# Side-chain substitutions in a minibinder against a DivIVA domain-containing protein

The target, a DivIVA domain-containing protein from Mycoplasmatota (possibly one domain of it): MAQNNKKIDLITARELEKISFKYNNEGEYDSQEVDKILDCVIDSLKFYENQVKRLDQYEQHVKKLQDDIERLKQINGDQRVQIKEMSDNGYDRVAFMNKTTQLEKSLMSLSAIASQVTRMENMVSRIFSEVDMIKKILSHQR

The starting 64-residue binder: GAKELLKEFEESREEMIKLYDEAIKNAGSPEEAKELEKNKKDFKKNSQPLSDALVDLVKLRKSL

Predicted structure:
């Protein structure tokens, strides 16, 4: 079912406070005008609730990724210690150097992921700023 | 604005997938590679709602 794009219109609390409904000759509000405003309020609430939910879910995921990456880094460090113990017991020098190189590449790759996660986390703040900018634009348009 | 944020987020999301692919290739063990495959899958799934949020934001800006 496609979302109705006409229901994406947002209204701020300040705008809603200033709405004045017109009366007909019998002292009744126009139901179509009232329904239209209520639809805008519902759409505004749905939009903000959905954005908060999406951001909360993403933040929880970022924390899990950070924890997983740090655990993988610790496992990498444990493997480096094990390889050093192998060198104390008559290791194959080429095999030792190859494994050490592999573990260093793995660590660099994990660190790159951690840095990129941080960059994407910072974009969340910019999304909140864009939502706030829209609220300010709507508040100044009359 | 919002259109630039959508583009930047999608580019960053694609870079993250590329970094996972390189980390899987450089994994120090089969167990590490398997965990990274799972993390890659989870990242694609869990970053999609934020992509959807940015699409909705772009649509809203167009309606203003």
């Amino acid at each position: 079912m496609a979302q109705n794009n006409k229901k994406i219109d947002l209204i701020t609390a300040r705008e809603l406070e200033k709405i004045s409904f017109k009366y007909n000759n019998e002292g009744e509000y126009d139901s179509q005008e009232v329904d239209k405003i209520l639809d805008c309020v519902i759409d505004s609430l749905k939009f903000y609730e959905n954005q908060v939910k999406r951001l909360d879910q993403y933040e929880q995921h970022v924390k899990k990724l950070q924890d997983d990456i740090e655990r993988l880094k610790q496992i990498n460090g444990d493997q480096r210690v094990q390889i050093k113990e192998m060198s104390d017991n008559g290791y194959d020098r080429v095999a030792f150097m190859n494994k050490t190189t592999q573990l260093e590449k793995s660590l660099m790759s994990l660190s790159a992921i951690a840095s990129q996660v941080t960059r994407m986390e910072n974009m969340v703040s910019r999304i909140f700023s864009e939502v706030d900018m829209i609220k300010k634009i709507l508040s100044h348009q009359r | 604005g919002a259109k630039e944020l959508l583009k930047e987020f999608e580019e960053s999301r694609e870079e993250m997938i590329k970094l996972y692919d390189e980390a899987i290739k450089n994994a120090g063990s089969p167990e590490e590679a398997k965990e990274l495959e799972k993390n890659k899958k989870d990242f694609k799934k869990n970053s999609q709602p934020l992509s959807d949020a940015l699409v909705d934001l772009v649509k809203l800006r167009k309606s203003l």

The site is largely helical. Binder helix 1 runs along target Ile113, Gln116, Met120 and Ile127, while helix 2 meets target Arg54, Tyr58, His61 and Leu72 and leads into a short tail. All structures and binding effects described here are computed, not measured. Each trial is compared with the working design, the best so far.

## Trial 1

How does Glu15Asp, in binder helix 1, affect the complex?

Result: It brings a large predicted loss and is not kept. Glu15 only grazes target Gln116, and the variant has no reliable pose. Aspartate keeps the charge but is shorter and less suited to a helix, which may matter more than that faint contact.

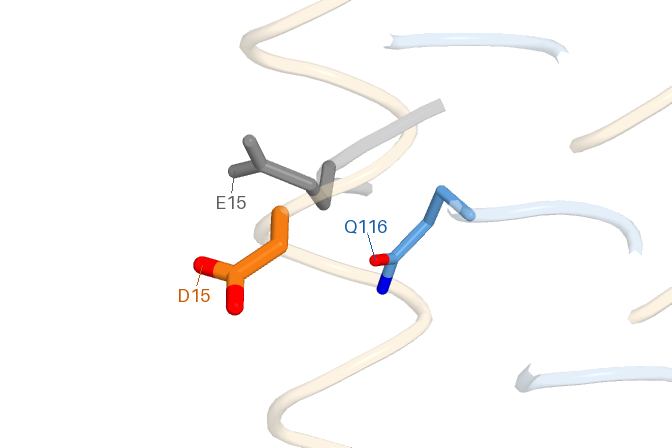
Glu15Asp beside target Gln116, with the old side chain gray, the new one orange and the target's residues blue. These views use one predicted model apiece and draw its polar contacts as dashes; the text goes by what most predictions agree on, which may be fewer bonds.

## Trial 2

What follows from the reverse exchange, Asp52Glu, in helix 2?

Result: Binding is predicted to diminish sharply, so Asp52 stays. It makes marginal contact with target Arg54. Although a longer acid might seem able to reach that arginine, the variant cannot be placed with confidence, and the contacts do not explain why.

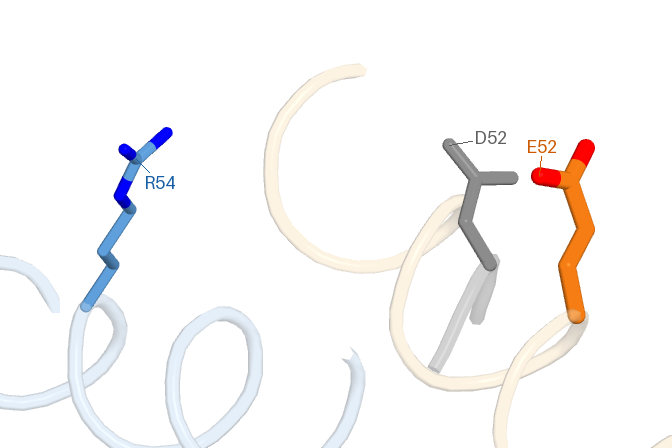
Asp52Glu near target Arg54.

## Trial 3

What do Ala27His, in the loop between the helices, and Leu50Met, in helix 2, do together?

Result: The pair is predicted to improve binding, and both enter the working design. His27 keeps alanine's backbone hydrogen bond to target Gln102. Met50 retains leucine's packing against target Leu55, Tyr58 and Ile127 and adds Arg54. Flexible methionine may fit this mostly nonpolar patch better, but neither substitution can be credited alone.

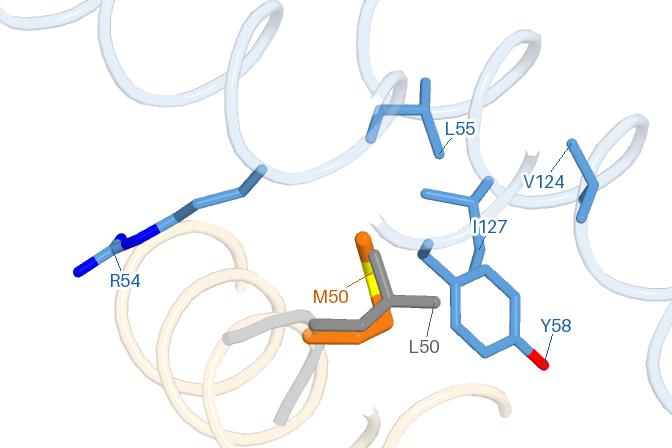
Leu50Met among target Arg54, Leu55, Tyr58, Val124 and Ile127.

## Trial 4

How does the binder respond to Leu54Phe in helix 2?

Result: This is a much poorer predicted binder, and Leu54 remains. Leucine rests against target Ile127, whereas the variant finds no dependable pose. Binder Met50 also uses that isoleucine, so there may be too little room for a rigid ring.

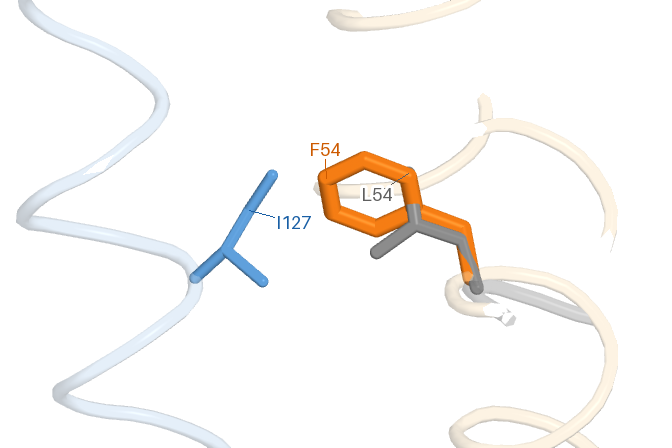
Leu54Phe by target Ile127, with the variant laid onto the earlier design's pose.

## Trial 5

What is the effect of Asn39Tyr in helix 2?

Result: It is predicted to destabilize the complex severely and is dropped. In the working design, Asn39 just brushes target Asp68 and Leu72. Tyrosine yields no trustworthy pose, suggesting that light contact need not mean space for a bulky side chain.

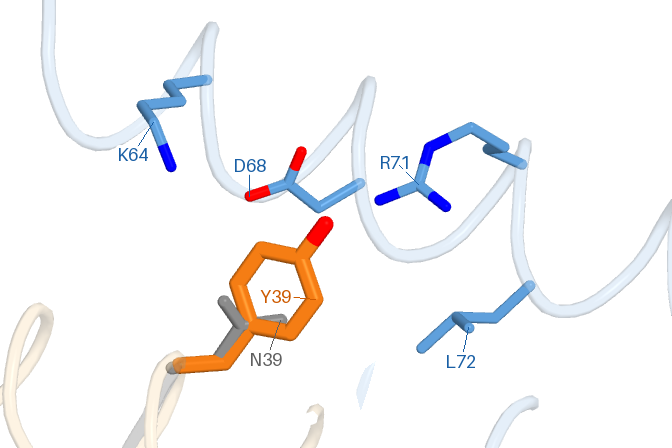
Asn39Tyr, overlaid on the earlier design's pose, near target Lys64, Asp68, Arg71 and Leu72.

## Trial 6

What happens when Glu32Lys is combined with Met50Leu, both in helix 2?

Result: A large predicted loss follows, and neither is kept. Glu32 hydrogen-bonds to target Ser106 and Met50 packs into the patch around target Tyr58, but the variant's placement is uncertain. Leucine supported a pose in the starting design, so suspicion falls on lysine, which cannot accept a hydrogen bond as glutamate does. Its effect is not isolated, however.

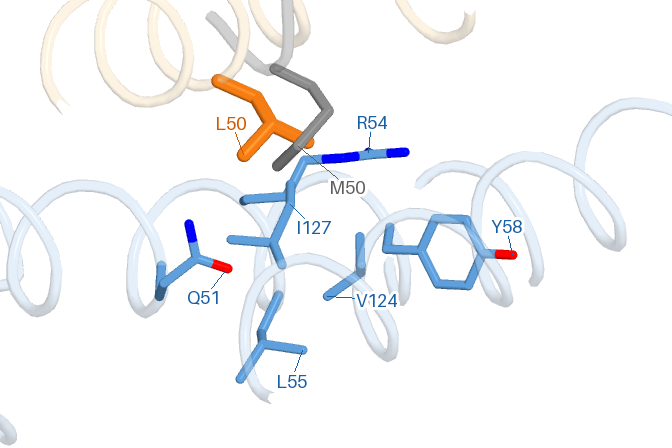
Met50Leu among target Gln51, Arg54, Leu55, Tyr58, Val124 and Ile127.

## Trial 7

How does Ala2Leu, at the start of helix 1, fare?

Result: It is predicted to impair binding greatly, so Ala2 is retained. Leucine turns a faint touch on target Glu130 into packing, but the binder shifts. Its Phe9, Met16 and Leu36 lose target Tyr58, Ile113 and Leu72, respectively. One contact with a charged residue seems a poor trade for three hydrophobic ones.

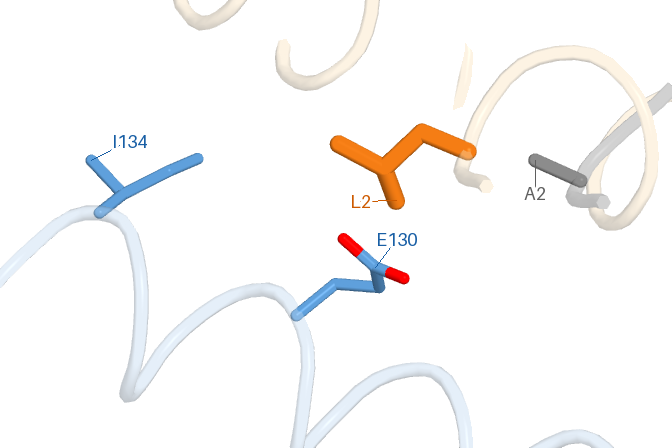
Ala2Leu near target Glu130 and Ile134.

## Trial 8

What does Leu64Phe do at the tip of the binder's tail?

Result: It gives a predicted gain and is carried forward. Leucine packs against target Leu138, while phenylalanine reaches both Leu138 and Thr12. Binder Asp56 also gains contact with target Phe47. A chain end probably has the freedom to accommodate a ring and use its broader nonpolar surface.

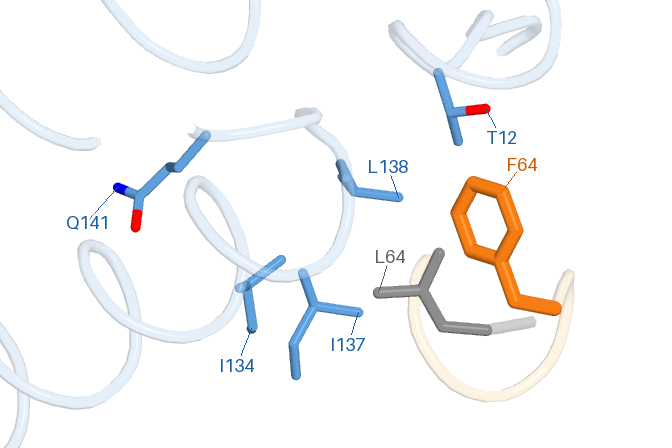
Leu64Phe among target Thr12, Ile134, Ile137, Leu138 and Gln141.

## Trial 9

What comes of Phe43His in the middle of helix 2?

Result: The substitution is predicted to stabilize the complex and joins the working design. Phenylalanine's packing against target Leu65 and Met120 gives way to a hydrogen bond with target His61. Elsewhere, binder Phe9 gains packing on target Ile127, Pro49 packs on target Arg54, and the Ala53 backbone bonds to target Gln51, although binder Asp56 loses its salt bridge to that arginine. The smaller, polar ring may let both helices settle more favorably.

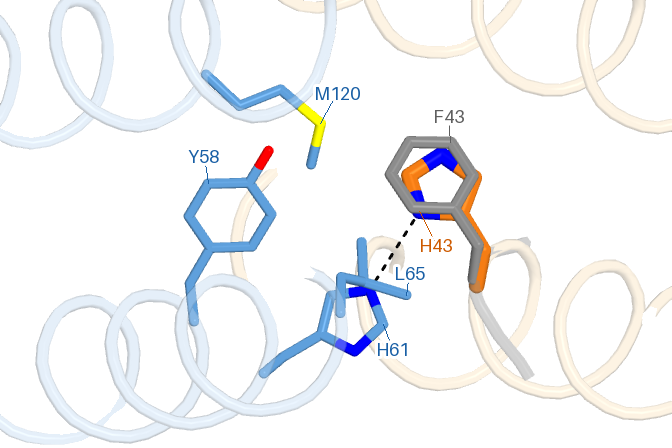
Phe43His among target Tyr58, His61, Leu65 and Met120.

## Trial 10

How does Lys59Gly, at the end of helix 2, change matters?

Result: The predicted loss is large, and Lys59 stays. Lysine packs against target Ile8, and their backbones share a hydrogen bond. Glycine holds no steady contact, and the pose shifts, separating binder Phe9, Gly28 and His43 from target Ile127, Lys99 and His61, respectively. Removing the side chain probably costs both packing and the rigidity that holds the backbone bond in place.

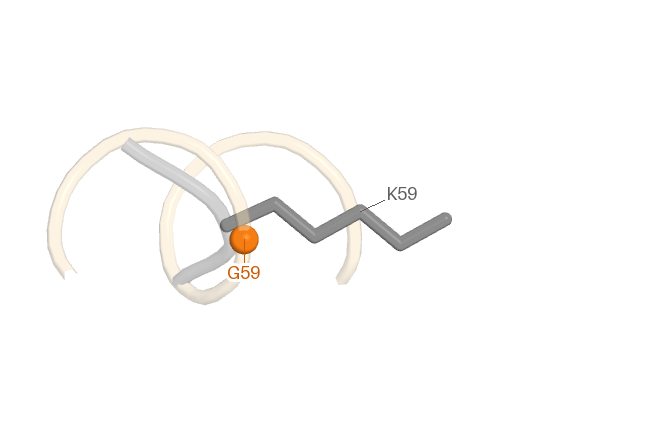
Lys59Gly, with the old binder laid onto the new pose and no target residue close enough to draw.

## Trial 11

What is the outcome of Lys62Phe in the tail?

Result: Binding is predicted to diminish greatly, so the substitution is discarded. Lys62 forms salt bridges with target Asp9 and Glu15, hydrogen-bonds to the backbone of target Leu10 and packs on target Thr12. Phenylalanine offers neither charge nor a side-chain hydrogen-bond donor, which plausibly explains the lack of a credible pose.

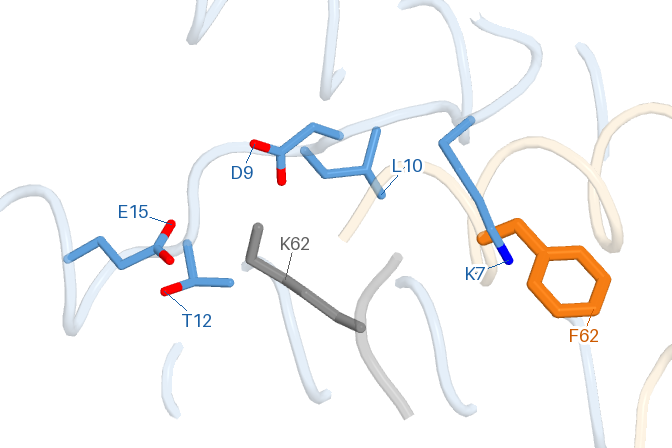
Lys62Phe, superimposed on the earlier design's pose, near target Lys7, Asp9, Leu10, Thr12 and Glu15.

## Trial 12

What does the charge reversal Glu35Arg do in helix 2?

Result: It makes a far poorer predicted binder, and Glu35 remains. Glutamate lies near the like-charged target Asp68, but forms a salt bridge with target Arg71 and packs on Leu72. Arginine instead presses its positive charge close to Arg71. Binder Met16 gains target Val117, while Phe9 loses target Ile127. The salt bridge appears to outweigh the original repulsion.

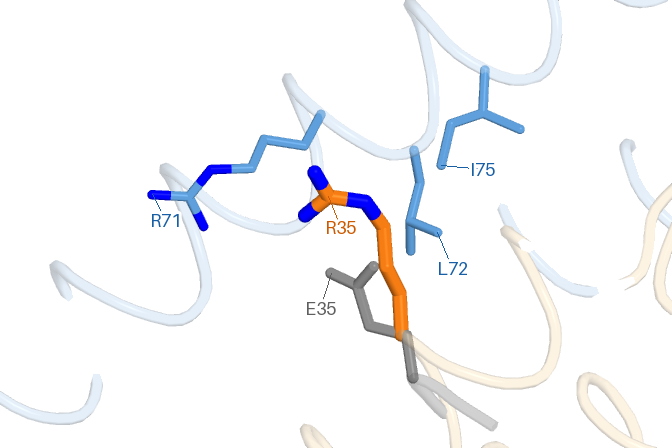
Glu35Arg near target Arg71, Leu72 and Ile75.

## Trial 13

How do Leu5Ser in helix 1 and Lys59Gln in helix 2 fare as a pair?

Result: They are predicted to impair binding severely, and both are dropped. No reliable pose emerges. Serine is probably too small and polar to replace leucine against target Arg126, Ile127 and Glu130. Glutamine could in principle keep the backbone bond to target Ile8 but may pack differently from lysine. Either could be responsible.

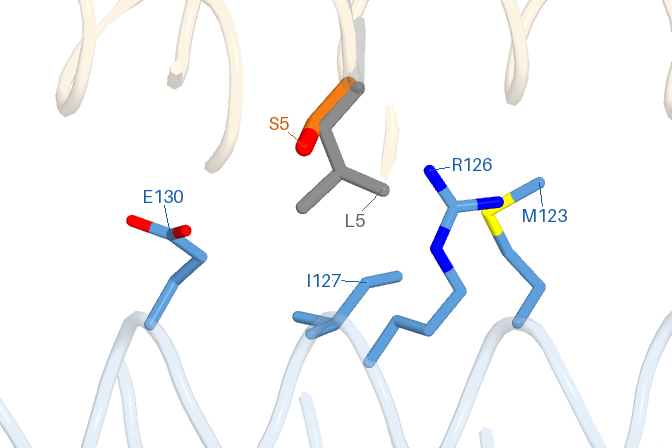
Leu5Ser near target Met123, Arg126, Ile127 and Glu130, with the variant placed on the earlier design's pose.

## Trial 14

What happens with Glu35Phe in helix 2 plus Leu60Ile in the tail?

Result: The pair brings a large predicted loss and is not adopted. Phe35 packs against target Asp68, Arg71 and Leu72 but, like Arg35, cannot form the salt bridge. Ile60 keeps target Leu10 and trades Ile8 for Phe47 and Ile134.

Binder Met16, Asn46 and Asp56 gain contacts with target Val117, His61 and Arg54, respectively. However, binder Phe9 leaves target Ile127, and the hydrogen bonds from His43 to target His61 and from Lys59 to target Ile8 disappear. New contacts seemingly fail to offset the lost ones, though the blame cannot be divided.

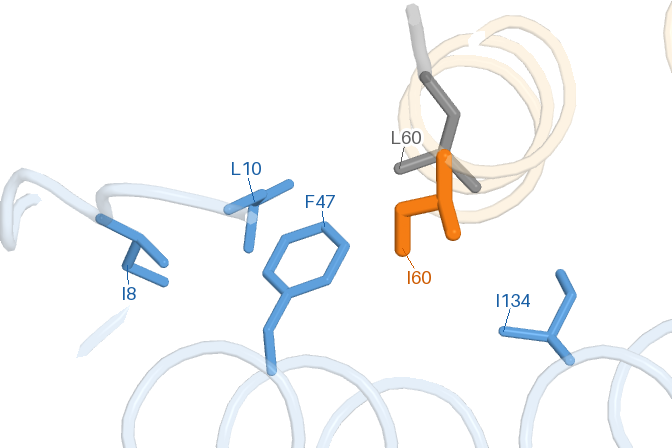
Leu60Ile among target Ile8, Leu10, Phe47 and Ile134.

## Trial 15

What do Met50Ile in helix 2 and Leu60Asn in the tail do together?

Result: They are predicted to destabilize the complex greatly, so neither is kept. The variant has no convincing pose. Branched isoleucine may fit target Leu55, Tyr58 and Ile127 less well than methionine, and polar asparagine seems a poor substitute for leucine against target Ile8 and Leu10. Their effects cannot be separated.

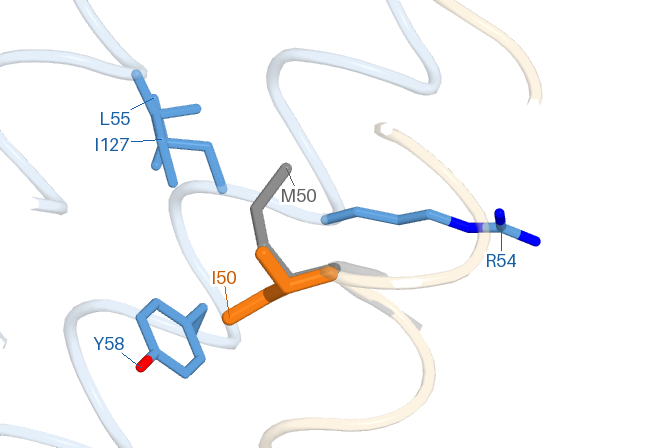
Met50Ile, overlaid on the earlier design's pose, among target Arg54, Leu55, Tyr58 and Ile127.

## Trial 16

What follows from Ser12Tyr in helix 1 with His27Asn in the connecting loop?

Result: This is a much poorer predicted binder, and the working design stands. Asn27 preserves the backbone bond to target Gln102. Tyr12 replaces serine's hydrogen bond to target Gln116 with one to Tyr58, and packs on Gln116 and Met120.

Binder Phe9 moves from target Ile127 to Met120, which binder Met16 loses. Binder Asn46 replaces His43 in bonding to target His61, and Asp56 regains its salt bridge to target Arg54. Tyrosine's bulk may drive this rearrangement, but it is not tested alone.

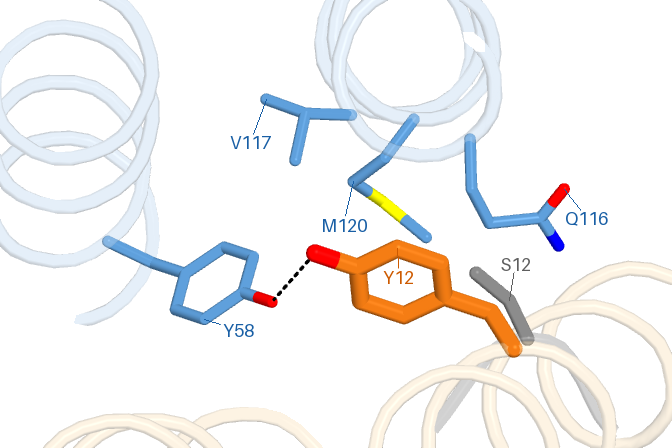
Ser12Tyr among target Tyr58, Gln116, Val117 and Met120.

## Trial 17

How does Leu60Phe, in the tail, affect the complex?

Result: A large predicted loss means Leu60 is retained. Leucine packs against target Ile8 and Leu10, whereas the variant cannot be confidently placed. The isoleucine and asparagine variants also fare badly, though alongside other substitutions, so this spot may need leucine's shape as well as its hydrophobicity.

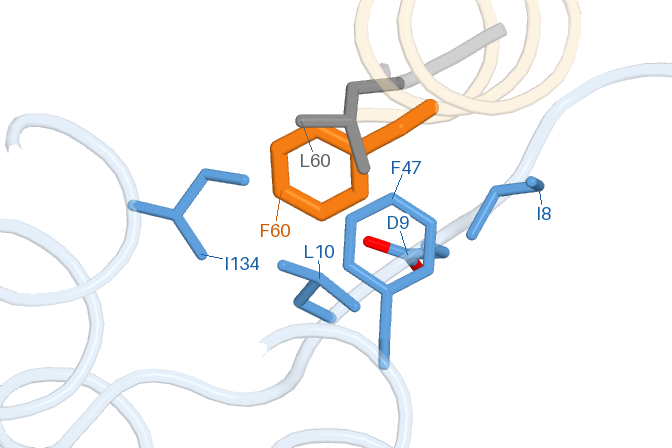
Leu60Phe near target Ile8, Asp9, Leu10, Phe47 and Ile134, with the variant laid onto the earlier design's pose.

## What this target wants from a binder

The best design carries Ala27His, Phe43His, Leu50Met and Leu64Phe. It is a far better predicted binder than the start, with a confidently modelled interface.

Its sequence: GAKELLKEFEESREEMIKLYDEAIKNHGSPEEAKELEKNKKDHKKNSQPMSDALVDLVKLRKSF

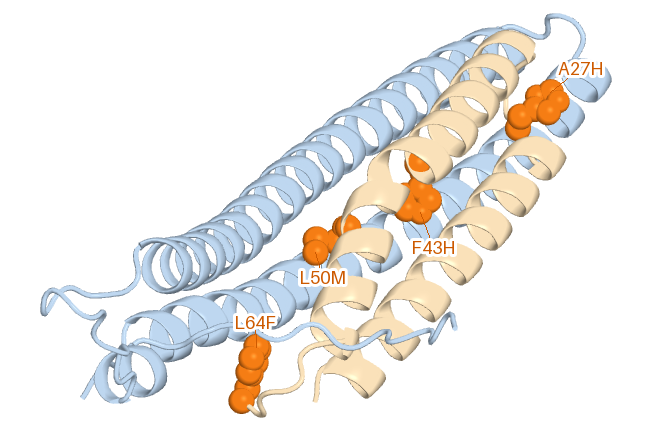
The whole final complex, with the target pale blue, the binder pale orange and the side chains that differ from the start as orange spheres.

The predictions favor a nonpolar core in which binder Leu5, Phe9, Met50 and Leu54 gather around target Ile127, while Met16, Leu19 and Tyr20 cover target Ile113. Leu60 suits the target's Ile8 and Leu10. The chain end takes an aromatic ring, with Phe64 finally resting on target Met133, Ile134 and Ile137.

Among polar positions, the predictions favor histidine at binder position 43 for target His61, glutamate at 35 for target Arg71, and lysine at 62 for target Asp9 and Glu15. Lys59 supplies packing and a backbone bond to target Ile8. Support for the hydrogen-bonding Ser12 and Glu32, and for Leu5, His27 and Met50, is less direct because they change only in pairs.

The predictions argue against added bulk at binder positions 2, 39, 54 and 60, glycine at 59, and giving up the charges at 35 and 62. Even exchanging one acid for the other at 15 or 52 brings a large predicted loss. Above all, they favor substitutions that fit locally while leaving the binder well seated along the whole site.